# Reading the interface of a minibinder, change by change

The target is a formylmethanofuran dehydrogenase subunit E domain-containing protein. Its site consists mainly of strands, bordered by a loop and a helical segment, and a 68-residue minibinder meets it chiefly through its first and third helices.

Target sequence: MHDTITVCENGRPLTFSFEAIMAYHGGGFPGGVVHGLKAMQAAFPLLDDKLLERREISILTAFTGPGGRDALEMVTRGLTENRLAVFRPLGGKDVITDPPGPYLFRFAYRGKTAEAVIKPGHVLEEFIRLGGKKDKSAEETARHEALKAEMAERLLPLAADEIYTARLID

Starting binder: RKLTDFELQLQIVKFSQIAERYPNTPKAKQAMEEIVSYFKQLSPKQKKEFRALLRQLAKDVIVTVTGL

Backbone model:
Amino acid sequence: MHDTITVCENGRPLTFSFEAIMAYHGGGFPGGVVHGLKAMQAAFPLLDDKLLERREISILTAFTGPGGRDALEMVTRGLTENRLAVFRPLGGKDVITDPPGPYLFRFAYRGKTAEAVIKPGHVLEEFIRLGGKKDKSAEETARHEALKAEMAERLLPLAADEIYTARLID
Amino acid sequence: RKLTDFELQLQIVKFSQIAERYPNTPKAKQAMEEIVSYFKQLSPKQKKEFRALLRQLAKDVIVTVTGL
Repeated sequence: MHDTITVCENGRPLTFSFEAIMAYHGGGFPGGVVHGLKAMQAAFPLLDDKLLERREISILTAFTGPGGRDALEMVTRGLTENRLAVFRPLGGKDVITDPPGPYLFRFAYRGKTAEAVIKPGHVLEEFIRLGGKKDKSAEETARHEALKAEMAERLLPLAADEIYTARLID
Repeated sequence: RKLTDFELQLQIVKFSQIAERYPNTPKAKQAMEEIVSYFKQLSPKQKKEFRALLRQLAKDVIVTVTGL
């Protein structure tokens, strides 16, 4: 299933679905939830052949959105346990995402670090343009909300490696 | 136990957020002392790279407060 991720707690498997994460998140940022989910799906297999112990995962990310934060927190408890931090300059000017933006996640686990960075073509230019516009009309606001849902609906069924390139660093 | 470079970076970022949230307070001053202490423990390669990122963070403090 492309919409779930499984980790361990003291050897016991725990599976989190997109729907469960959205229930925790409460709505508003479904695209961010998908991005957090897909980044973990892409990166976690590089860290260990076995399911990861959820409370041993540490996270640095450039992604500032609340949906991604909530997905990462639900799976890892990293924000609550001070193992997750958002750092917008992460990757520096030598790491340029396409689209340009905060779509970069680093996960550390037992001496390994995996980095997931978005592939081109997944974030629509219209979504970026409307997100950056301060004085949206009612129609533009409705369109932007529709694009948030559209991004989640379009990306959720994709395999994570279609959306994110993950690699071991360090 | 010795912290990895990743763990050190995490601590530096967390204390930077405290300093940003409570500017011009004893809490911020203590946070800056922690940042310096953790930064000194980074490997030489990571010191070079992370120093540039920390300078970017200082510029972003004002943007973050006004843009969020």

Every structure here, like every gain, loss or tie, is estimated by computation rather than measured. Each mutant is made from and compared with the baseline, the best design so far, and only one that ranks higher replaces it.

## V13S

Binder Val13, in helix 1, rests against target Leu60, Ala85 and Phe87. What happens if it becomes a smaller, polar serine?

Prediction: The mutant ranks far higher and becomes the baseline. Ser13 keeps only Phe87, but binder Ser16 now meets that ring too, and binder Glu20 forms a salt bridge with target Arg88. Less bulk may let the helix settle better.

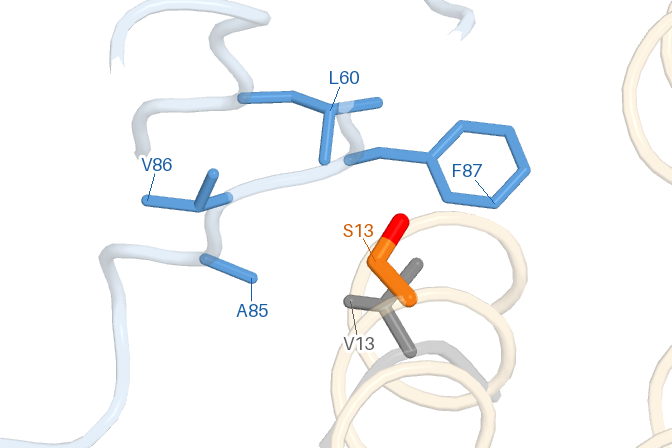
V13S, with the old side chain gray, the new one orange, and target Leu60, Ala85, Val86 and Phe87 blue. Only one of the repeated predictions is pictured each time, with dashes for its possible hydrogen bonds; only those that persist from model to model count as bonds in the text.

## F6M

Earlier in helix 1, binder Phe6 covers target Ser58, Ile59, Leu60, Arg106, Ala108 and Thr113. How does a flexible methionine compare?

Prediction: Predicted affinity decreases, so the baseline stands. The binder shifts, and Met6 reaches only Ser58, Leu60 and Ala108. Thinner coverage of these strands may be the cost in this setting.

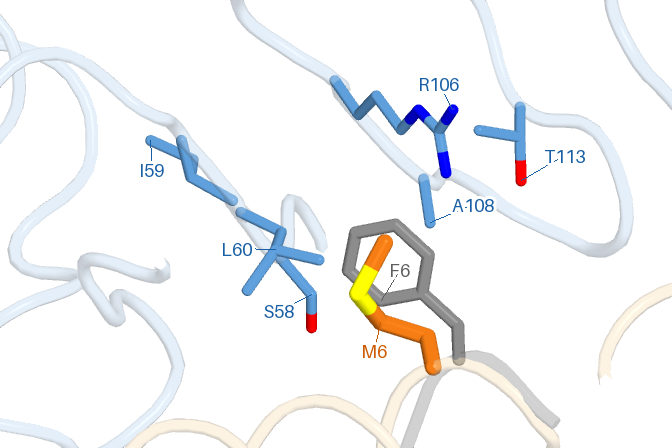
F6M beside target Ser58, Ile59, Leu60, Arg106, Ala108 and Thr113.

## F6M, S13G and K40Q

Now combine that replacement of binder Phe6 with glycine at Ser13, which touches target Phe87, and glutamine at Lys40, a helix 2 residue with no lasting target contact. What do you expect?

Prediction: Predicted binding is improved, and all three changes enter the baseline. The binder shifts, Gly13 grazes target Ala85, Val86 and Phe87, and binder Ser16 hydrogen-bonds to the Val86 backbone. Glycine may allow a closer approach, but its effect cannot be separated from those of its companions.

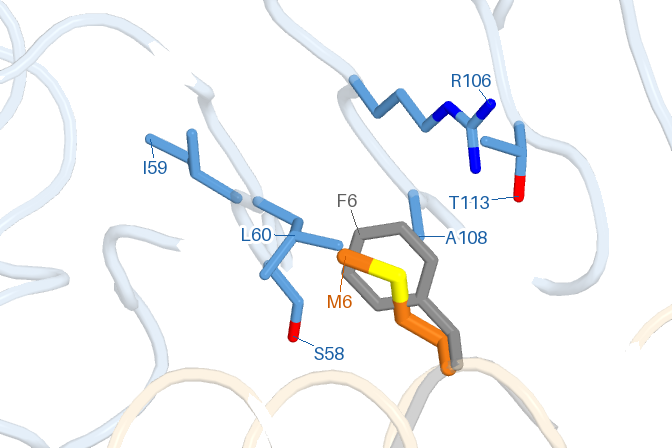
F6M in the triple mutant, with target Ser58, Ile59, Leu60, Arg106, Ala108 and Thr113.

## N24G

Binder Asn24 lies in a loop and has no regular partner on the target. What does glycine do here?

Prediction: The change is expected to help and is carried forward. Gly24 also stays off the target, and binder Met6 loses target Ile59, so contacts do not explain the gain. Perhaps the loop favors backbone angles that glycine adopts easily.

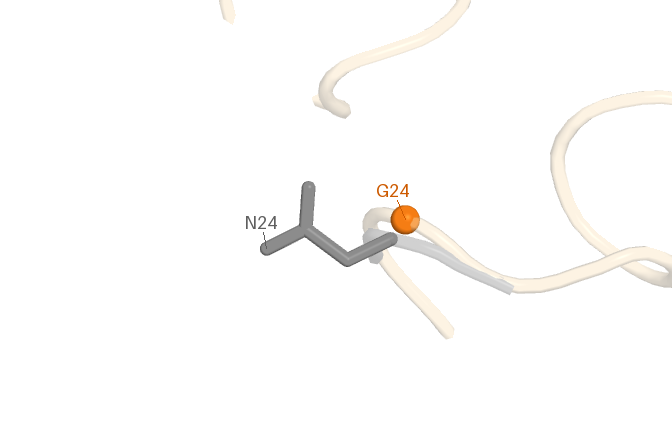
N24G, with no target residue near enough to draw.

## M6W

Binder Met6 now touches target Ser58 and Ala108. How does a broad tryptophan fare?

Prediction: Predicted binding is essentially unchanged, and Met6 stays. Trp6 hydrogen-bonds to target Ser58 and covers the patch phenylalanine once did, while binder Leu10 loses target Arg83, Leu84 and Ala85. Gain and loss may cancel.

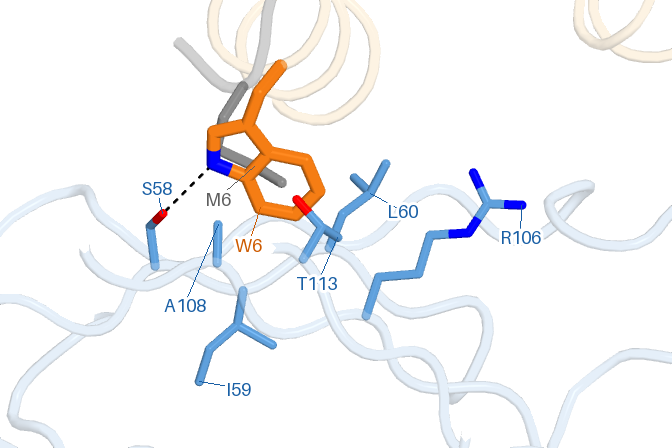
M6W among target Ser58, Ile59, Leu60, Arg106, Ala108 and Thr113.

## L10E

In helix 1, binder Leu10 lies against target Arg83, Leu84 and Ala85. With an arginine nearby, what would glutamate do?

Prediction: Predicted affinity is far lower, and the binder cannot be placed reliably. Burying a charge where leucine packed probably costs more than the arginine could repay.

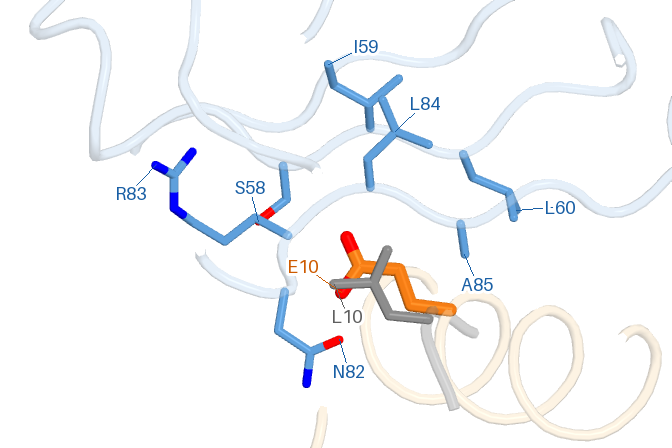
L10E near target residues including Arg83, Leu84 and Ala85.

## E20N, L57A and D60N

Binder Glu20 in helix 1 and Asp60 in helix 3 both form salt bridges with target Arg88, while binder Leu57 touches target Pro89. What follows from neutralizing both acids and shortening the leucine?

Prediction: This mutant ranks far lower. Both bridges vanish and the binder shifts, although Ala57 still meets Pro89 and the binder's tail picks up Arg88. Lost charge pairing is a plausible cause, but no change is isolated.

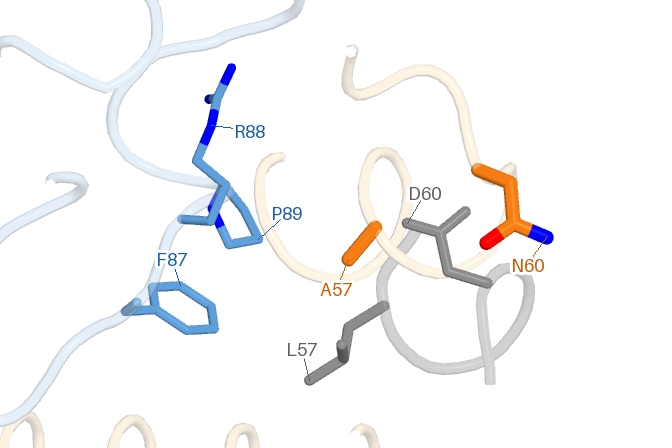
L57A and D60N with target Phe87, Arg88 and Pro89.

## L53G

From helix 3, binder Leu53 contacts target Phe87, Pro89 and Leu90. What if its side chain is removed?

Prediction: Predicted binding is reduced. Gly53 only brushes Phe87 and Pro89, and binder Leu57 loses Pro89. Glycine probably leaves this nonpolar patch underfilled and may also loosen the helix.

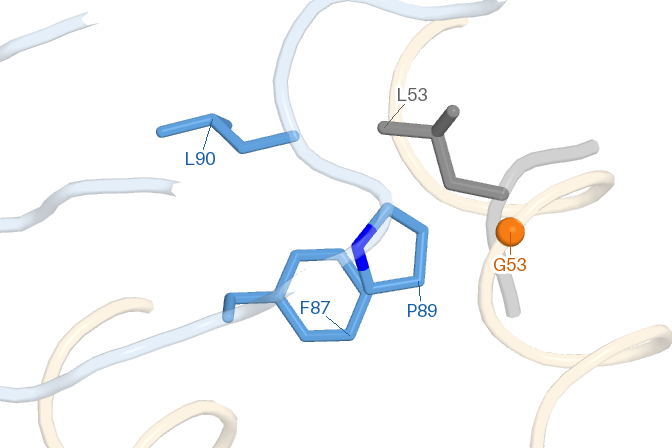
L53G opposite target Phe87, Pro89 and Leu90.

## Q17S

Binder Gln17, in helix 1, leans on target Val86. How does serine, also polar but shorter, compare?

Prediction: Predicted affinity decreases sharply. No dependable bound arrangement emerges, so there are no new contacts to read. Serine may offer too little packing surface.

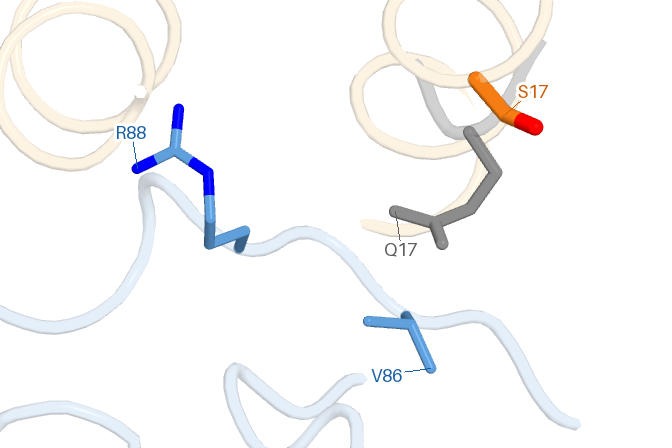
Q17S overlaid on the earlier design's pose, with target Val86 and Arg88.

## E20D

Binder Glu20 both lies along target Arg88 and pairs with its charge. Does shortening the acid by one carbon matter?

Prediction: The ranking is about level, and Glu20 remains. Asp20 gives up the packing but holds the salt bridge, suggesting that charge matters more than length here.

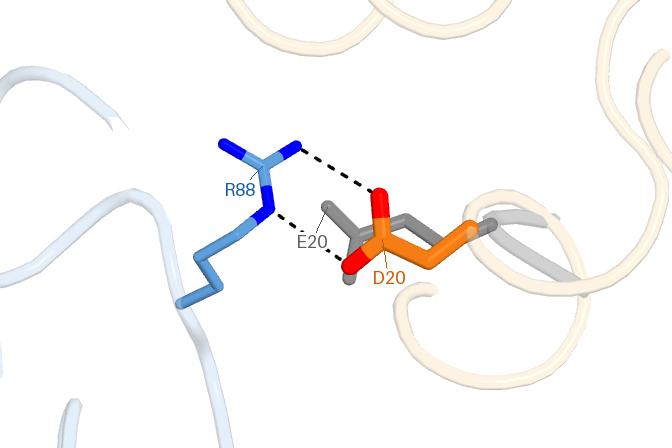
E20D next to target Arg88.

## I12L, E49R and L53F

Binder Ile12 touches target Phe87, binder Glu49 in helix 3 pairs with target Arg106, and binder Leu53 meets target Phe87, Pro89 and Leu90. What comes of an isomer, a charge reversal and an added ring together?

Prediction: The combination is expected to hurt. Leu12 keeps Phe87, and Phe53 trades Leu90 for target Arg88. Arg49 hydrogen-bonds to the Leu90 backbone but sits near the positive Arg106. Repulsion may contribute, though the other changes could share the blame.

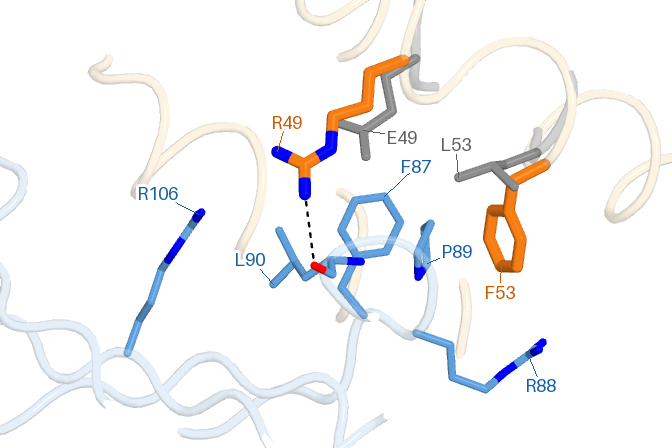
L53F and E49R with target Phe87, Arg88, Pro89, Leu90 and Arg106, the old binder overlaid on the new pose.

## S16L

Binder Ser16 hydrogen-bonds to the target's Val86 backbone and touches its Phe87. What does leucine bring beside that ring?

Prediction: Predicted binding is greatly reduced. Leu16 reaches target Phe87 and Pro89, but its side chain cannot hydrogen-bond. Binder Gln17 loses Val86, and binder Asp60 loses its bridge to target Arg88, so the bulk probably disturbs the surrounding fit.

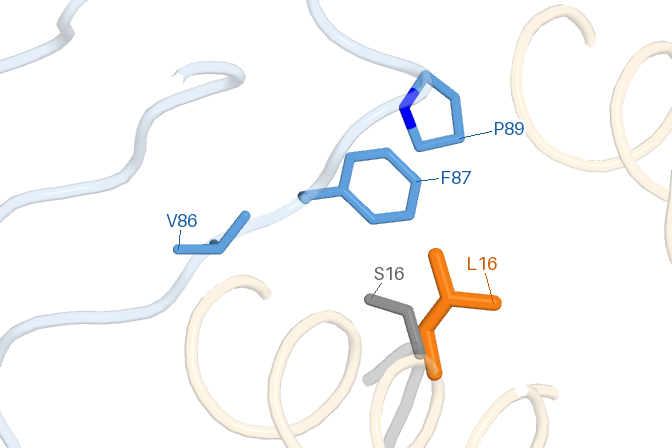
S16L beside target Val86, Phe87 and Pro89.

## L10I

Return to binder Leu10, against target Arg83, Leu84 and Ala85. What does moving its branch point do?

Prediction: Predicted affinity holds about steady, so Leu10 stays. Ile10 keeps those partners and adds target Asn82, to which binder Lys14 now hydrogen-bonds. Nonpolar character seems to count for more than exact shape.

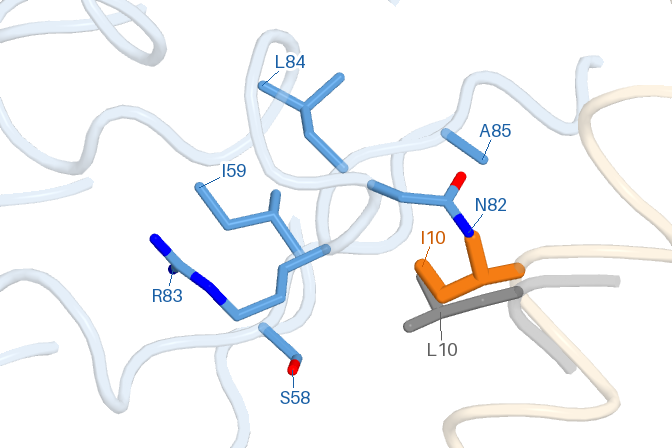
L10I with target residues including Asn82, Arg83, Leu84 and Ala85.

## Q17V

Binder Gln17 carries an amide and rests on target Val86. Where would a nonpolar valine rank?

Prediction: It roughly ties with the baseline and is not kept. Val17 only skims Val86, and binder Ser16 loses its hydrogen bond. The amide appears dispensable, though contacts do not explain why valine is tolerated when serine is not.

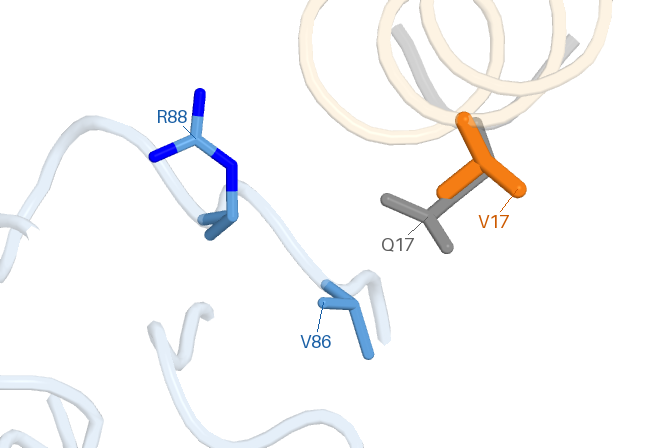
Q17V near target Val86 and Arg88.

## Q9N, Q17M and L53R

Binder Gln9 grazes target Leu60 and Arg106, binder Gln17 meets target Val86, and binder Leu53 covers target Phe87, Pro89 and Leu90. How do asparagine, methionine and arginine fare in their places?

Prediction: Predicted binding is about unchanged, leaving the baseline in place. Asn9 contacts Leu60 and Met17 retains Val86. Arg53 lies against Phe87 and Pro89 and hydrogen-bonds to the backbone of Pro89 and Leu90. These gains may offset the binder's loss of the Ser16 hydrogen bond and Asp60 salt bridge.

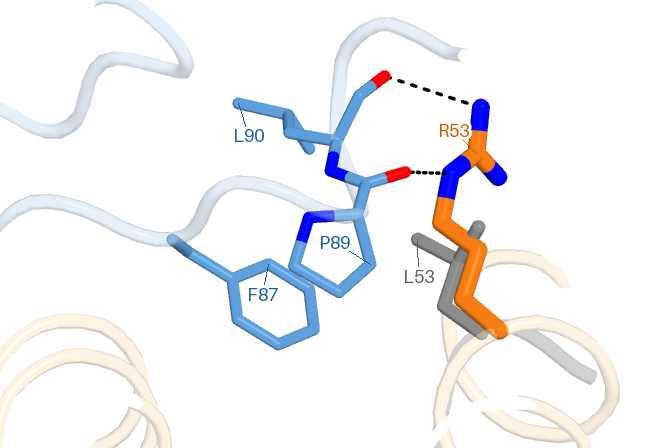
L53R alongside target Phe87, Pro89 and Leu90.

## E49A, L53F and L57I

Along binder helix 3, Glu49 pairs with target Arg106, Leu53 covers the patch around target Phe87, and Leu57 touches target Pro89. What if the acid goes and both leucines change shape?

Prediction: Predicted affinity is much lower, and the binder's placement becomes uncertain. A missing salt bridge and altered packing could both contribute. Phe53 has appeared in two lower-ranked mutants, but never alone.

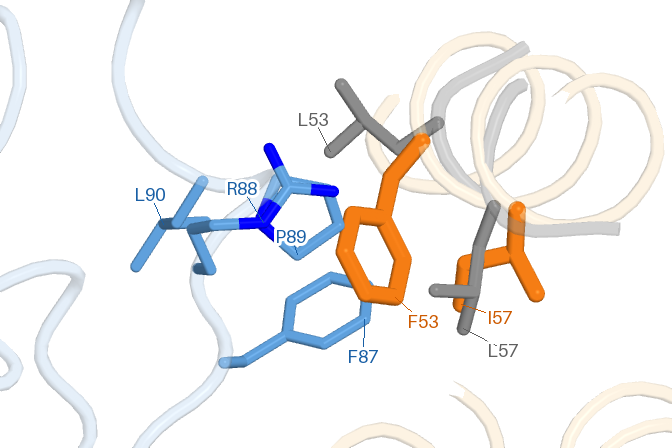
L53F and L57I overlaid on the earlier design's pose, with target Phe87, Arg88, Pro89 and Leu90.

## F50A

Binder Phe50, in helix 3, spans target Leu60 and Phe87. What happens when it shrinks to alanine?

Prediction: The change is expected to hurt badly. Ala50 makes no persistent target contact, binder Leu10 loses target Ala85, and binder Asp60 loses its bridge to target Arg88. The ring probably fills a hydrophobic space that steadies the wider interface.

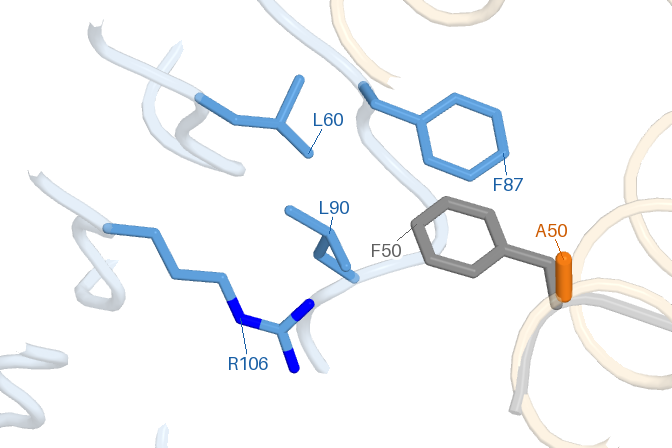
F50A with target Leu60, Phe87, Leu90 and Arg106.

## The resulting design and what the target wants

The best design is the baseline reached with N24G. It carries F6M, V13G, N24G and K40Q relative to the start, ranks far higher than that design, and has a confidently predicted interface.

Final binder: RKLTDMELQLQIGKFSQIAERYPGTPKAKQAMEEIVSYFQQLSPKQKKEFRALLRQLAKDVIVTVTGL

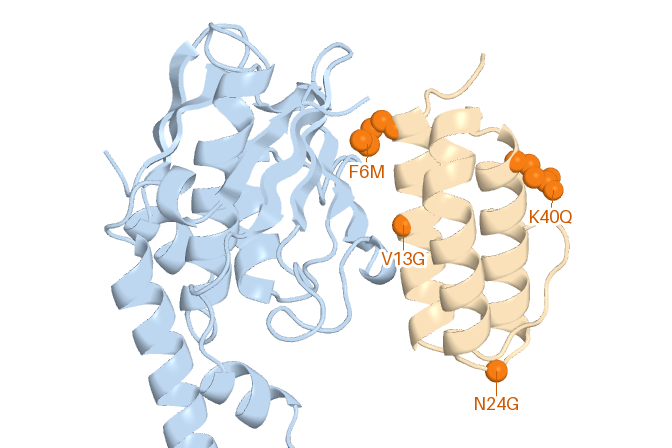
The whole final complex, with the target pale blue, the binder pale orange and side chains that differ from the start as orange spheres.

The predictions favor nonpolar packing around target Phe87, supplied by binder Ile12, Phe50, Leu53 and Leu54, with leucine or isoleucine at binder position 10 against target Arg83 to Ala85. Along helix 1 they favor glycine or serine at 13, serine at 16, and glutamine or valine at 17. Position 6 depends on context: phenylalanine outranks methionine in one setting, while tryptophan ties with it in another. Away from the interface, glycine is favored at loop position 24.

Around the nonpolar center, the favored design offers acids to the target's arginines: binder Glu20 (or aspartate) and Asp60 to Arg88, and binder Glu49 to Arg106. The evidence against removing those charges comes only from combined changes. The clearest things to avoid, by these predictions, are glutamate at binder position 10, a bulky leucine at 16, serine at 17, and stripping the large side chains from 50 or 53.